A minibinder against VirB8

A tryptophan on one strand of the target lay within the modelled binding site, which also took in neighbouring strands, helices and loops. The target was the type IV secretion system protein VirB8 from Enterobacteriaceae, and the binder was a helical miniprotein of 76 residues. Every structure and outcome described here was computed, and none was measured.

Target sequence: MCIRDSTGYTDIAPQLSDAKESYQDVETKYFLSKYLINYEAYDWQTIQEQADTVKTMSSQKVFSAYDTMIRADSSPLNILKNNYKIKVQINSVILLRKDMAQVRFKKMVLDLSGKPAPGYRATEWISTISFDWDKDIKTEKERLVNPLGLQVLSYQPDPEVIK

Starting binder sequence: NPEYEEIKRKLRKMTPIIKKLLKKDPELGQKYNMILDMILLVLDGDGEEEKVFEKFEKEHPKAVKEFKKFLEELEQ

The binder's second helix supplied most of the interface. Each variant was made from, and compared with, the best design so far, called the incumbent.

Trial 1. With alanine 63 changed to glycine and glutamate 66 to serine, the predicted interaction was undermined. In the binder's fourth helix, Ala63 had rested against target Ser74, while Glu66 lay near the like charge of target Asp73. Although that repulsion was removed, the variant could not be placed reliably. Glycine may have loosened the helix, but neither change was tested alone.

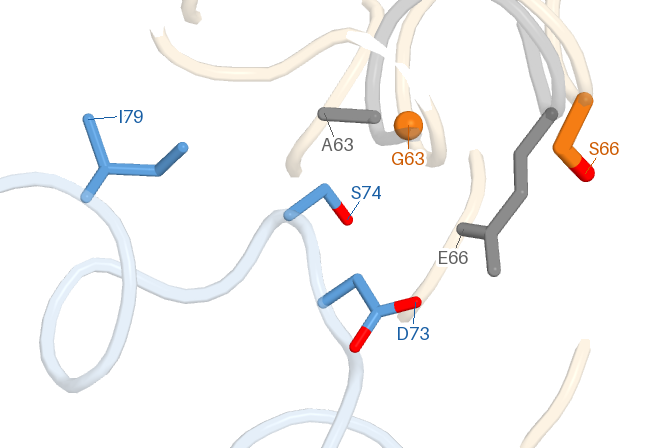
Alanine 63 to glycine and glutamate 66 to serine, overlaid on the earlier pose, with old side chains gray, new ones orange and target Asp73, Ser74 and Ile79 blue. Each close-up shows one of several predicted models, with close polar atoms joined by dashes; the text goes by what most predictions agree on, which may be fewer bonds.

Trial 2. As I read the prediction, valine 42 to glycine was a loss for binding. This second-helix valine had leaned on target Tyr120, and without it no dependable binding arrangement emerged. Glycine offers no side chain for packing and makes a helix more flexible, either of which could have contributed.

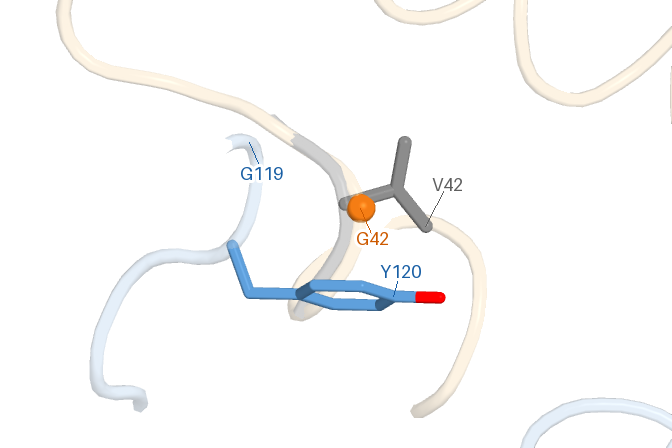
Valine 42 to glycine, beside target Gly119 and Tyr120.

Trial 3. Glutamine 30 to leucine: a predicted regression from the incumbent. From the second helix, Gln30 had touched target Ala65 and hydrogen-bonded to target Tyr39 and the backbone of Tyr155. Leucine's side chain can make neither bond, which may explain why the binder's position became uncertain.

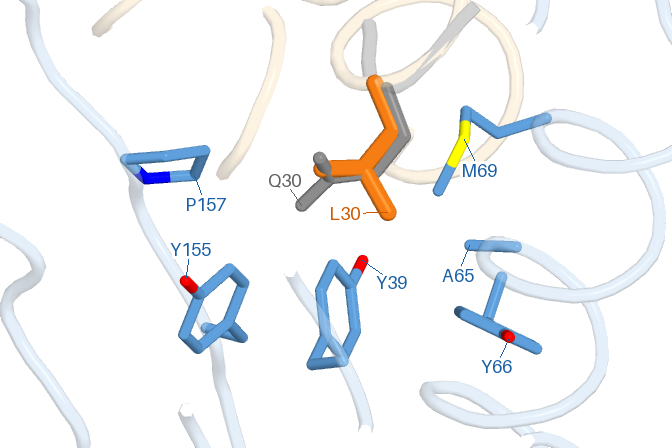
Glutamine 30 to leucine, among target Tyr39, Ala65, Met69 and Tyr155.

Trial 4. Changing lysine 19 to arginine and glutamine 30 to arginine undermined the modelled interaction. Lys19, in the first helix, had only grazed target Gln156 and Asp158, whereas Gln30 held hydrogen bonds. No convincing complex resulted. Arginine was perhaps too long for the glutamine's site, although the paired changes left the cause open.

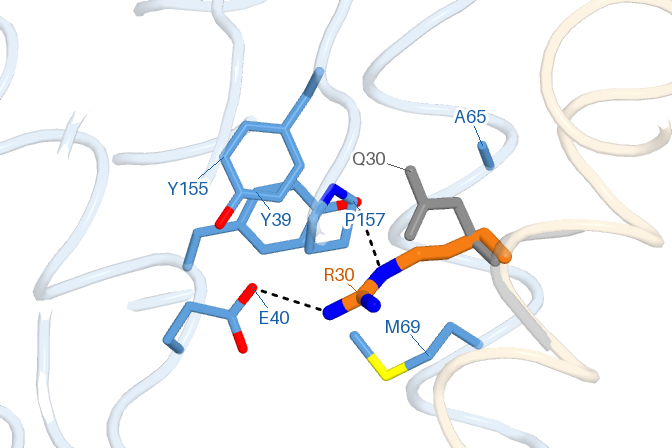
Glutamine 30 to arginine, near target Tyr39, Glu40 and Tyr155.

Trial 5. In my reading, leucine 41 to isoleucine with leucine 43 to glutamate was a loss for predicted binding. Near the end of the second helix, Leu41 had nestled against target Val109 and Thr123, its backbone bonded to that of Arg121. Binder Leu43 scarcely reached that arginine. The variant had no trustworthy placement, so neither isoleucine's branching near the backbone nor the new charge could be singled out.

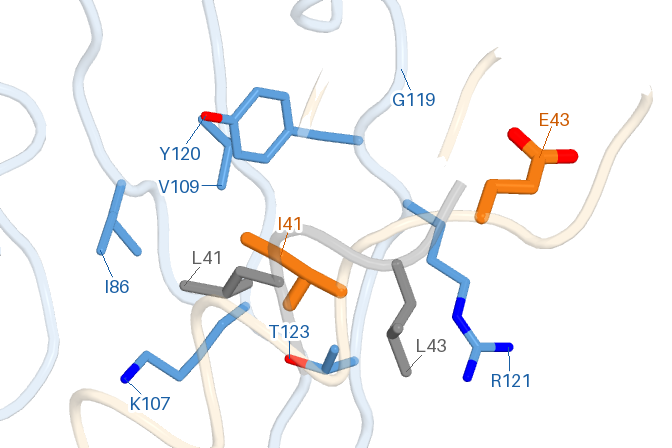
Leucine 41 to isoleucine and leucine 43 to glutamate, with target Val109, Arg121 and Thr123.

Trial 6. Leucine 43 to methionine: essentially no predicted change from the incumbent, which was retained. Both side chains merely brushed target Arg121, suggesting that this peripheral position could accept either hydrophobic residue. A hydrogen bond from binder Asn33 to the backbone of target Pro157 disappeared without evident cost.

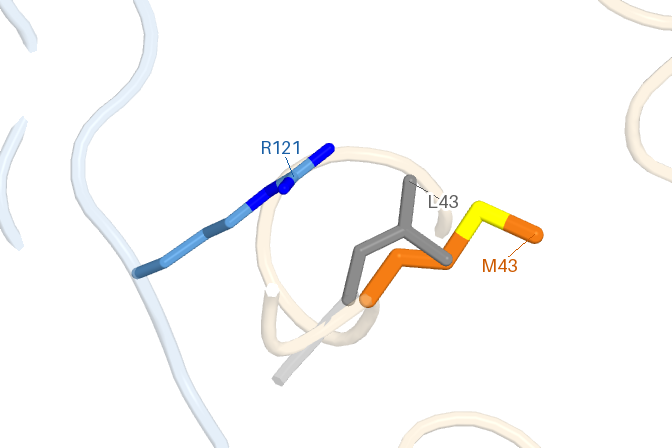
Leucine 43 to methionine, beside target Arg121.

Trial 7. After lysine 31 was changed to tyrosine and lysine 62 to arginine, the computed interaction was weaker. Lys31, in the second helix, had contacted target Ala72, and Lys62, in the fourth, target Asp73. The variant's location on the target was unresolved. Replacing a flexible cation with an aromatic ring was the more drastic step, but either change could have been responsible.

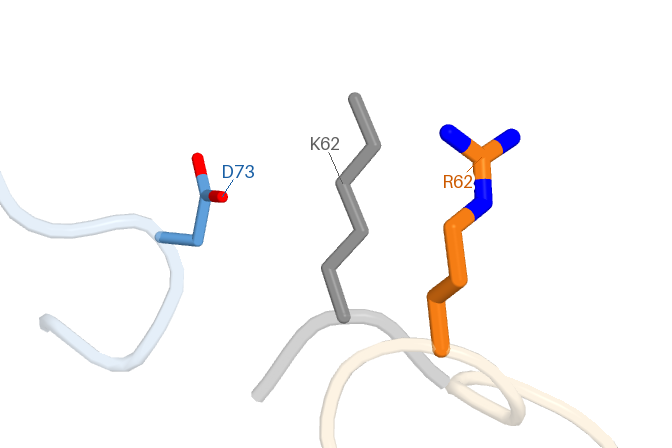
Lysine 62 to arginine, overlaid on the earlier pose beside target Asp73.

Trial 8. I took methionine 38 to tyrosine to be a loss for modelled binding. Met38 had extended from the second helix onto target Ile79, and the variant found no well-defined seat. A pliable, nonpolar chain probably suited that surface better than a rigid ring bearing a hydroxyl.

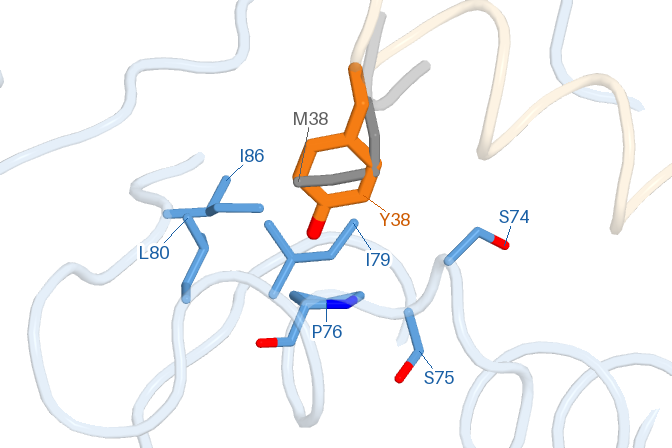
Methionine 38 to tyrosine, near target Pro76, Ile79 and Leu80.

Trial 9. Valine 42 to serine with glutamate 66 to lysine: predicted to be about level with the incumbent, which stayed. Binder Ser42 only skimmed target Gly119 and Tyr120, while Lys66 removed the like-charge pairing with target Asp73 but found no lasting partner. Binder Gln30 and Asn33 lost their hydrogen bonds to target Tyr39 and Pro157, respectively, and binder Phe56 left target Ile79. Relief of repulsion may have offset these losses.

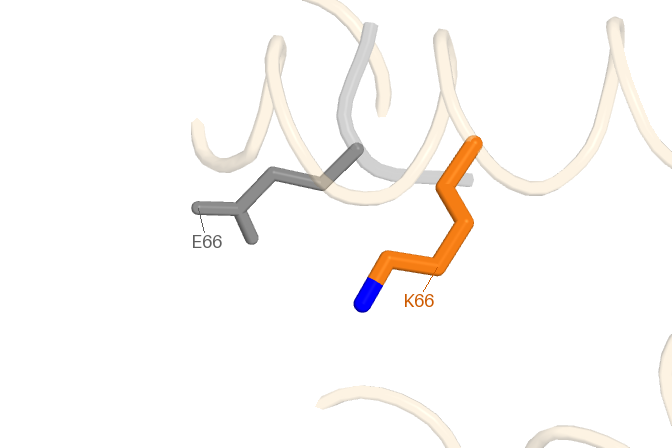
Glutamate 66 to lysine, with the old binder overlaid on the new pose and no target residue near enough to draw.

Trial 10. Due to the change of valine 52 to proline, the predicted interaction was reinforced, and this variant became the incumbent. Both residues, in the third helix, made only glancing contact with target Gly119, and binder Arg12 lost a hydrogen bond to the backbone of target Lys163. The contacts did not explain the gain. Proline's restricted backbone might have favoured a useful binder shape.

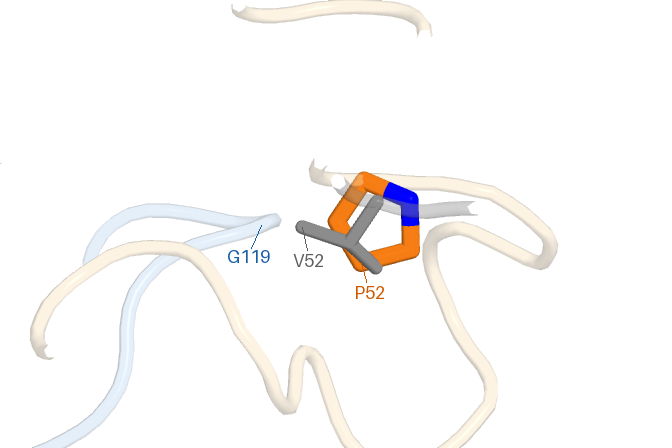
Valine 52 to proline, beside target Gly119.

Trial 11. As I saw it, threonine 15 to tryptophan was a large loss for predicted binding. Thr15, in the first helix, had sat against target Pro159. Tryptophan often stacks well on proline, but here no reliable complex was obtained, suggesting too little room for its double ring.

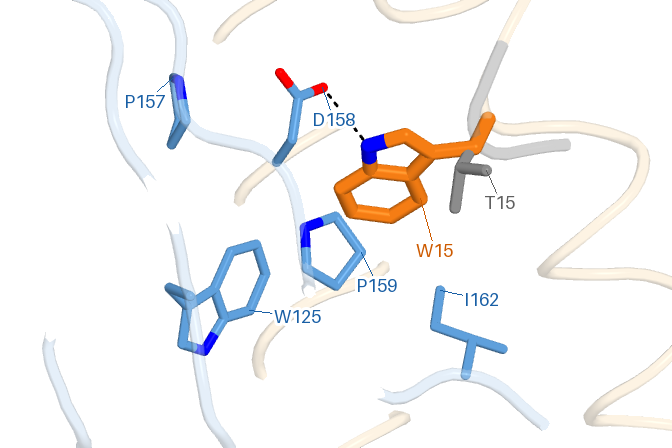
Threonine 15 to tryptophan, near target Trp125, Pro159 and Ile162.

Trial 12. Glutamate 66 to leucine: a steep predicted regression from the incumbent. The change removed the negative charge near target Asp73, yet left the binding mode undetermined. Removing that charge was evidently not enough. Since lysine had been tolerated and serine had fared worse, each alongside another change, a long polar side chain may have suited this position best.

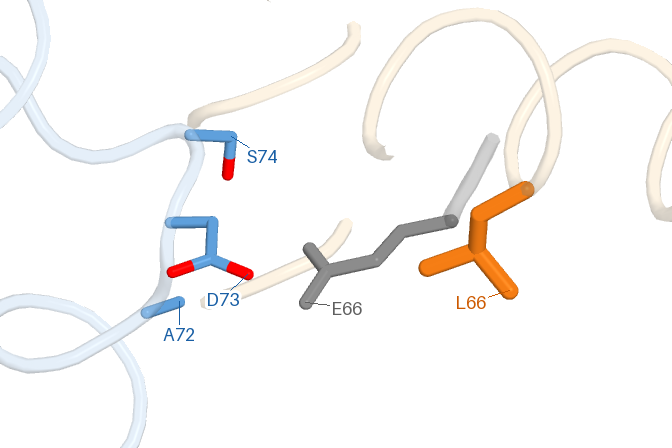
Glutamate 66 to leucine, overlaid on the earlier pose near target Ala72, Asp73 and Ser74.

Trial 13. With lysine 19 changed to histidine and leucine 41 to methionine, the modelled interaction was greatly reinforced. In the incumbent, Lys19 had lain against target Gln156, with a backbone hydrogen bond to it. His19 kept these contacts, reached target Asp158 and added side-chain hydrogen bonds to both residues. Met41 preserved the contact with target Val109 and the backbone bond to Arg121, while exchanging Thr123 for Lys107.

Nearby, binder Asp37 gained hydrogen bonds to target Thr123 and Trp125 and no longer lay close to the like charge of Glu40. Binder Gln30 now touched target Pro157, although binder Lys8 left target Ile162. Histidine can both donate and accept hydrogen bonds, and flexible methionine may have let the helix settle against the strands, but the credit could not be divided. Both changes joined Pro52 in the new incumbent.

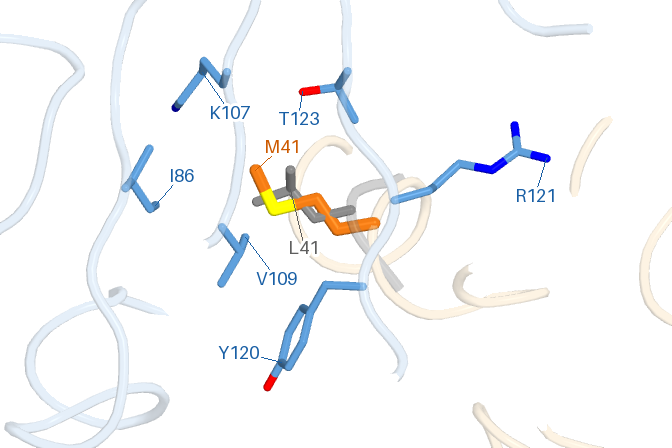
Leucine 41 to methionine, among target Lys107, Val109, Arg121 and Thr123.

Trial 14. To my eye, glutamine 30 to valine with histidine 60 to tyrosine was a heavy loss for computed binding. Binder Val30 still touched target Met69 but gave up Pro157 and the hydrogen bond to the Tyr155 backbone. Tyr60, in a binder loop, stayed against target Ile79 and added a bond to its backbone. Binder Lys31 also parted from target Ala72, and binder Glu66 lost a bond to the backbone of target Ser74. The result was consistent with the earlier evidence for glutamine at position 30, though the tyrosine may have contributed.

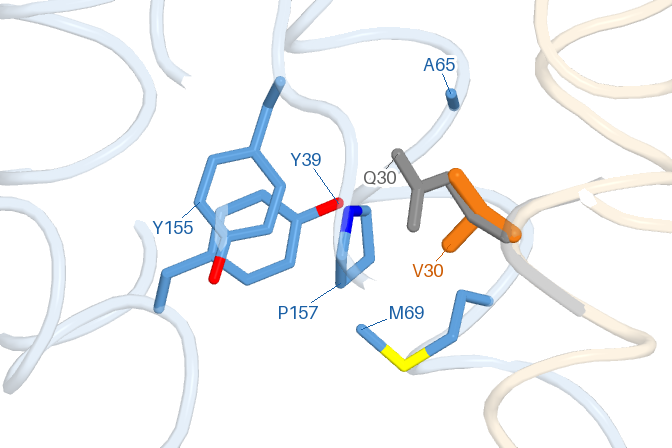
Glutamine 30 to valine, near target Met69, Tyr155 and Pro157.

Trial 15. Owing to the change of methionine 41 to tryptophan, the predicted interaction was severely undermined. The ring reached target Leu80, Ile86, Val109 and Tyr120, but the binder shifted, losing the Lys107 contact and the backbone bond to Arg121. Binder Val42 left target Tyr120, and binder Lys8 and Glu66 lost bonds to the target backbone. The extra bulk apparently gained local packing at the expense of the wider fit.

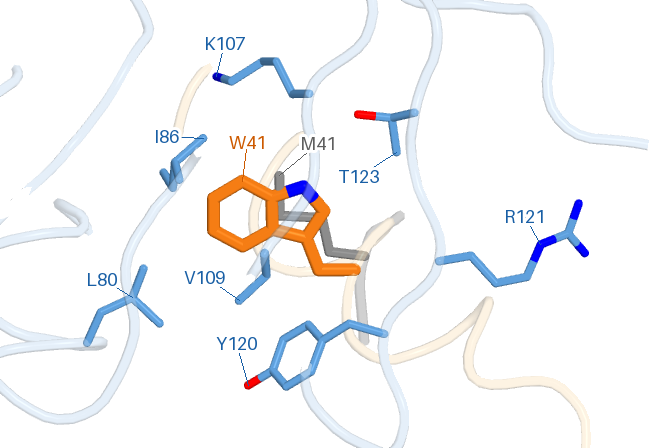
Methionine 41 to tryptophan, among target Leu80, Ile86, Val109 and Tyr120.

Trial 16. Arginine 12 to leucine with phenylalanine 56 to glutamine: a large predicted regression from the incumbent. In the first helix, Leu12 still touched target Ile162 but lacked arginine's hydrogen bond to its backbone. In the third, Gln56 hardly reached target Tyr120 or Ile79, on which the phenylalanine had rested. Binder Leu36 also lost target Trp125. Either the missing bond or the reduced hydrophobic cover could have mattered.

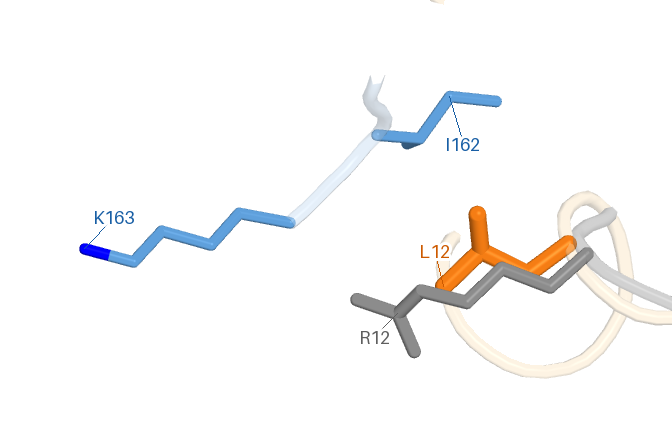
Arginine 12 to leucine, beside target Ile162 and Lys163.

The best design overall was that of trial 13, carrying His19, Met41 and Pro52. Its interface was modelled with confidence, and it was predicted to bind far better than the start.

Final binder sequence: NPEYEEIKRKLRKMTPIIHKLLKKDPELGQKYNMILDMILMVLDGDGEEEKPFEKFEKEHPKAVKEFKKFLEELEQ

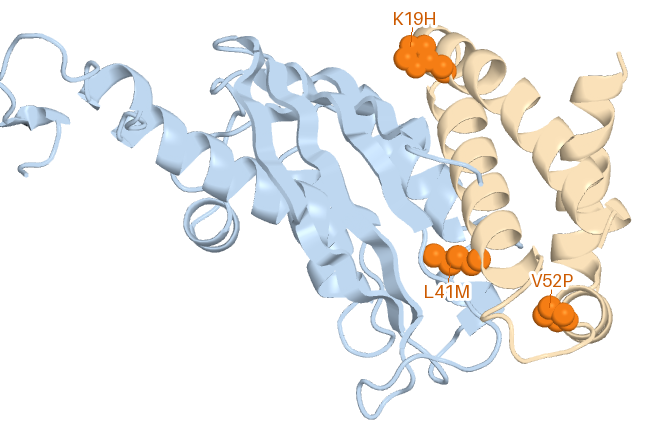
The final complex, with the target pale blue, the binder pale orange and the side chains that differ from the start as orange spheres.

The predictions favoured a central binder helix combining polar anchors with flexible hydrophobic residues. Gln30 bonded to the backbone of target Tyr155, while Asp37 formed a salt bridge with target Lys107 and hydrogen bonds to Thr123 and Trp125. Methionines 34, 38 and 41 covered the target around Met69, Ile79 and Val109, respectively. Asp37 and Met34 were never varied, so their importance was inferred from contacts alone.

Around that helix, the favoured design had a compact Thr15 against target Pro159, a hydrogen-bonding His19 beside target Gln156 and Asp158, and proline at position 52. It also retained Arg12, an aromatic Phe56 and a polar Glu66. The predictions argued against large rings at binder positions 15, 38 and 41, glycine at 42, leucine at 66 and the tested replacements of Gln30.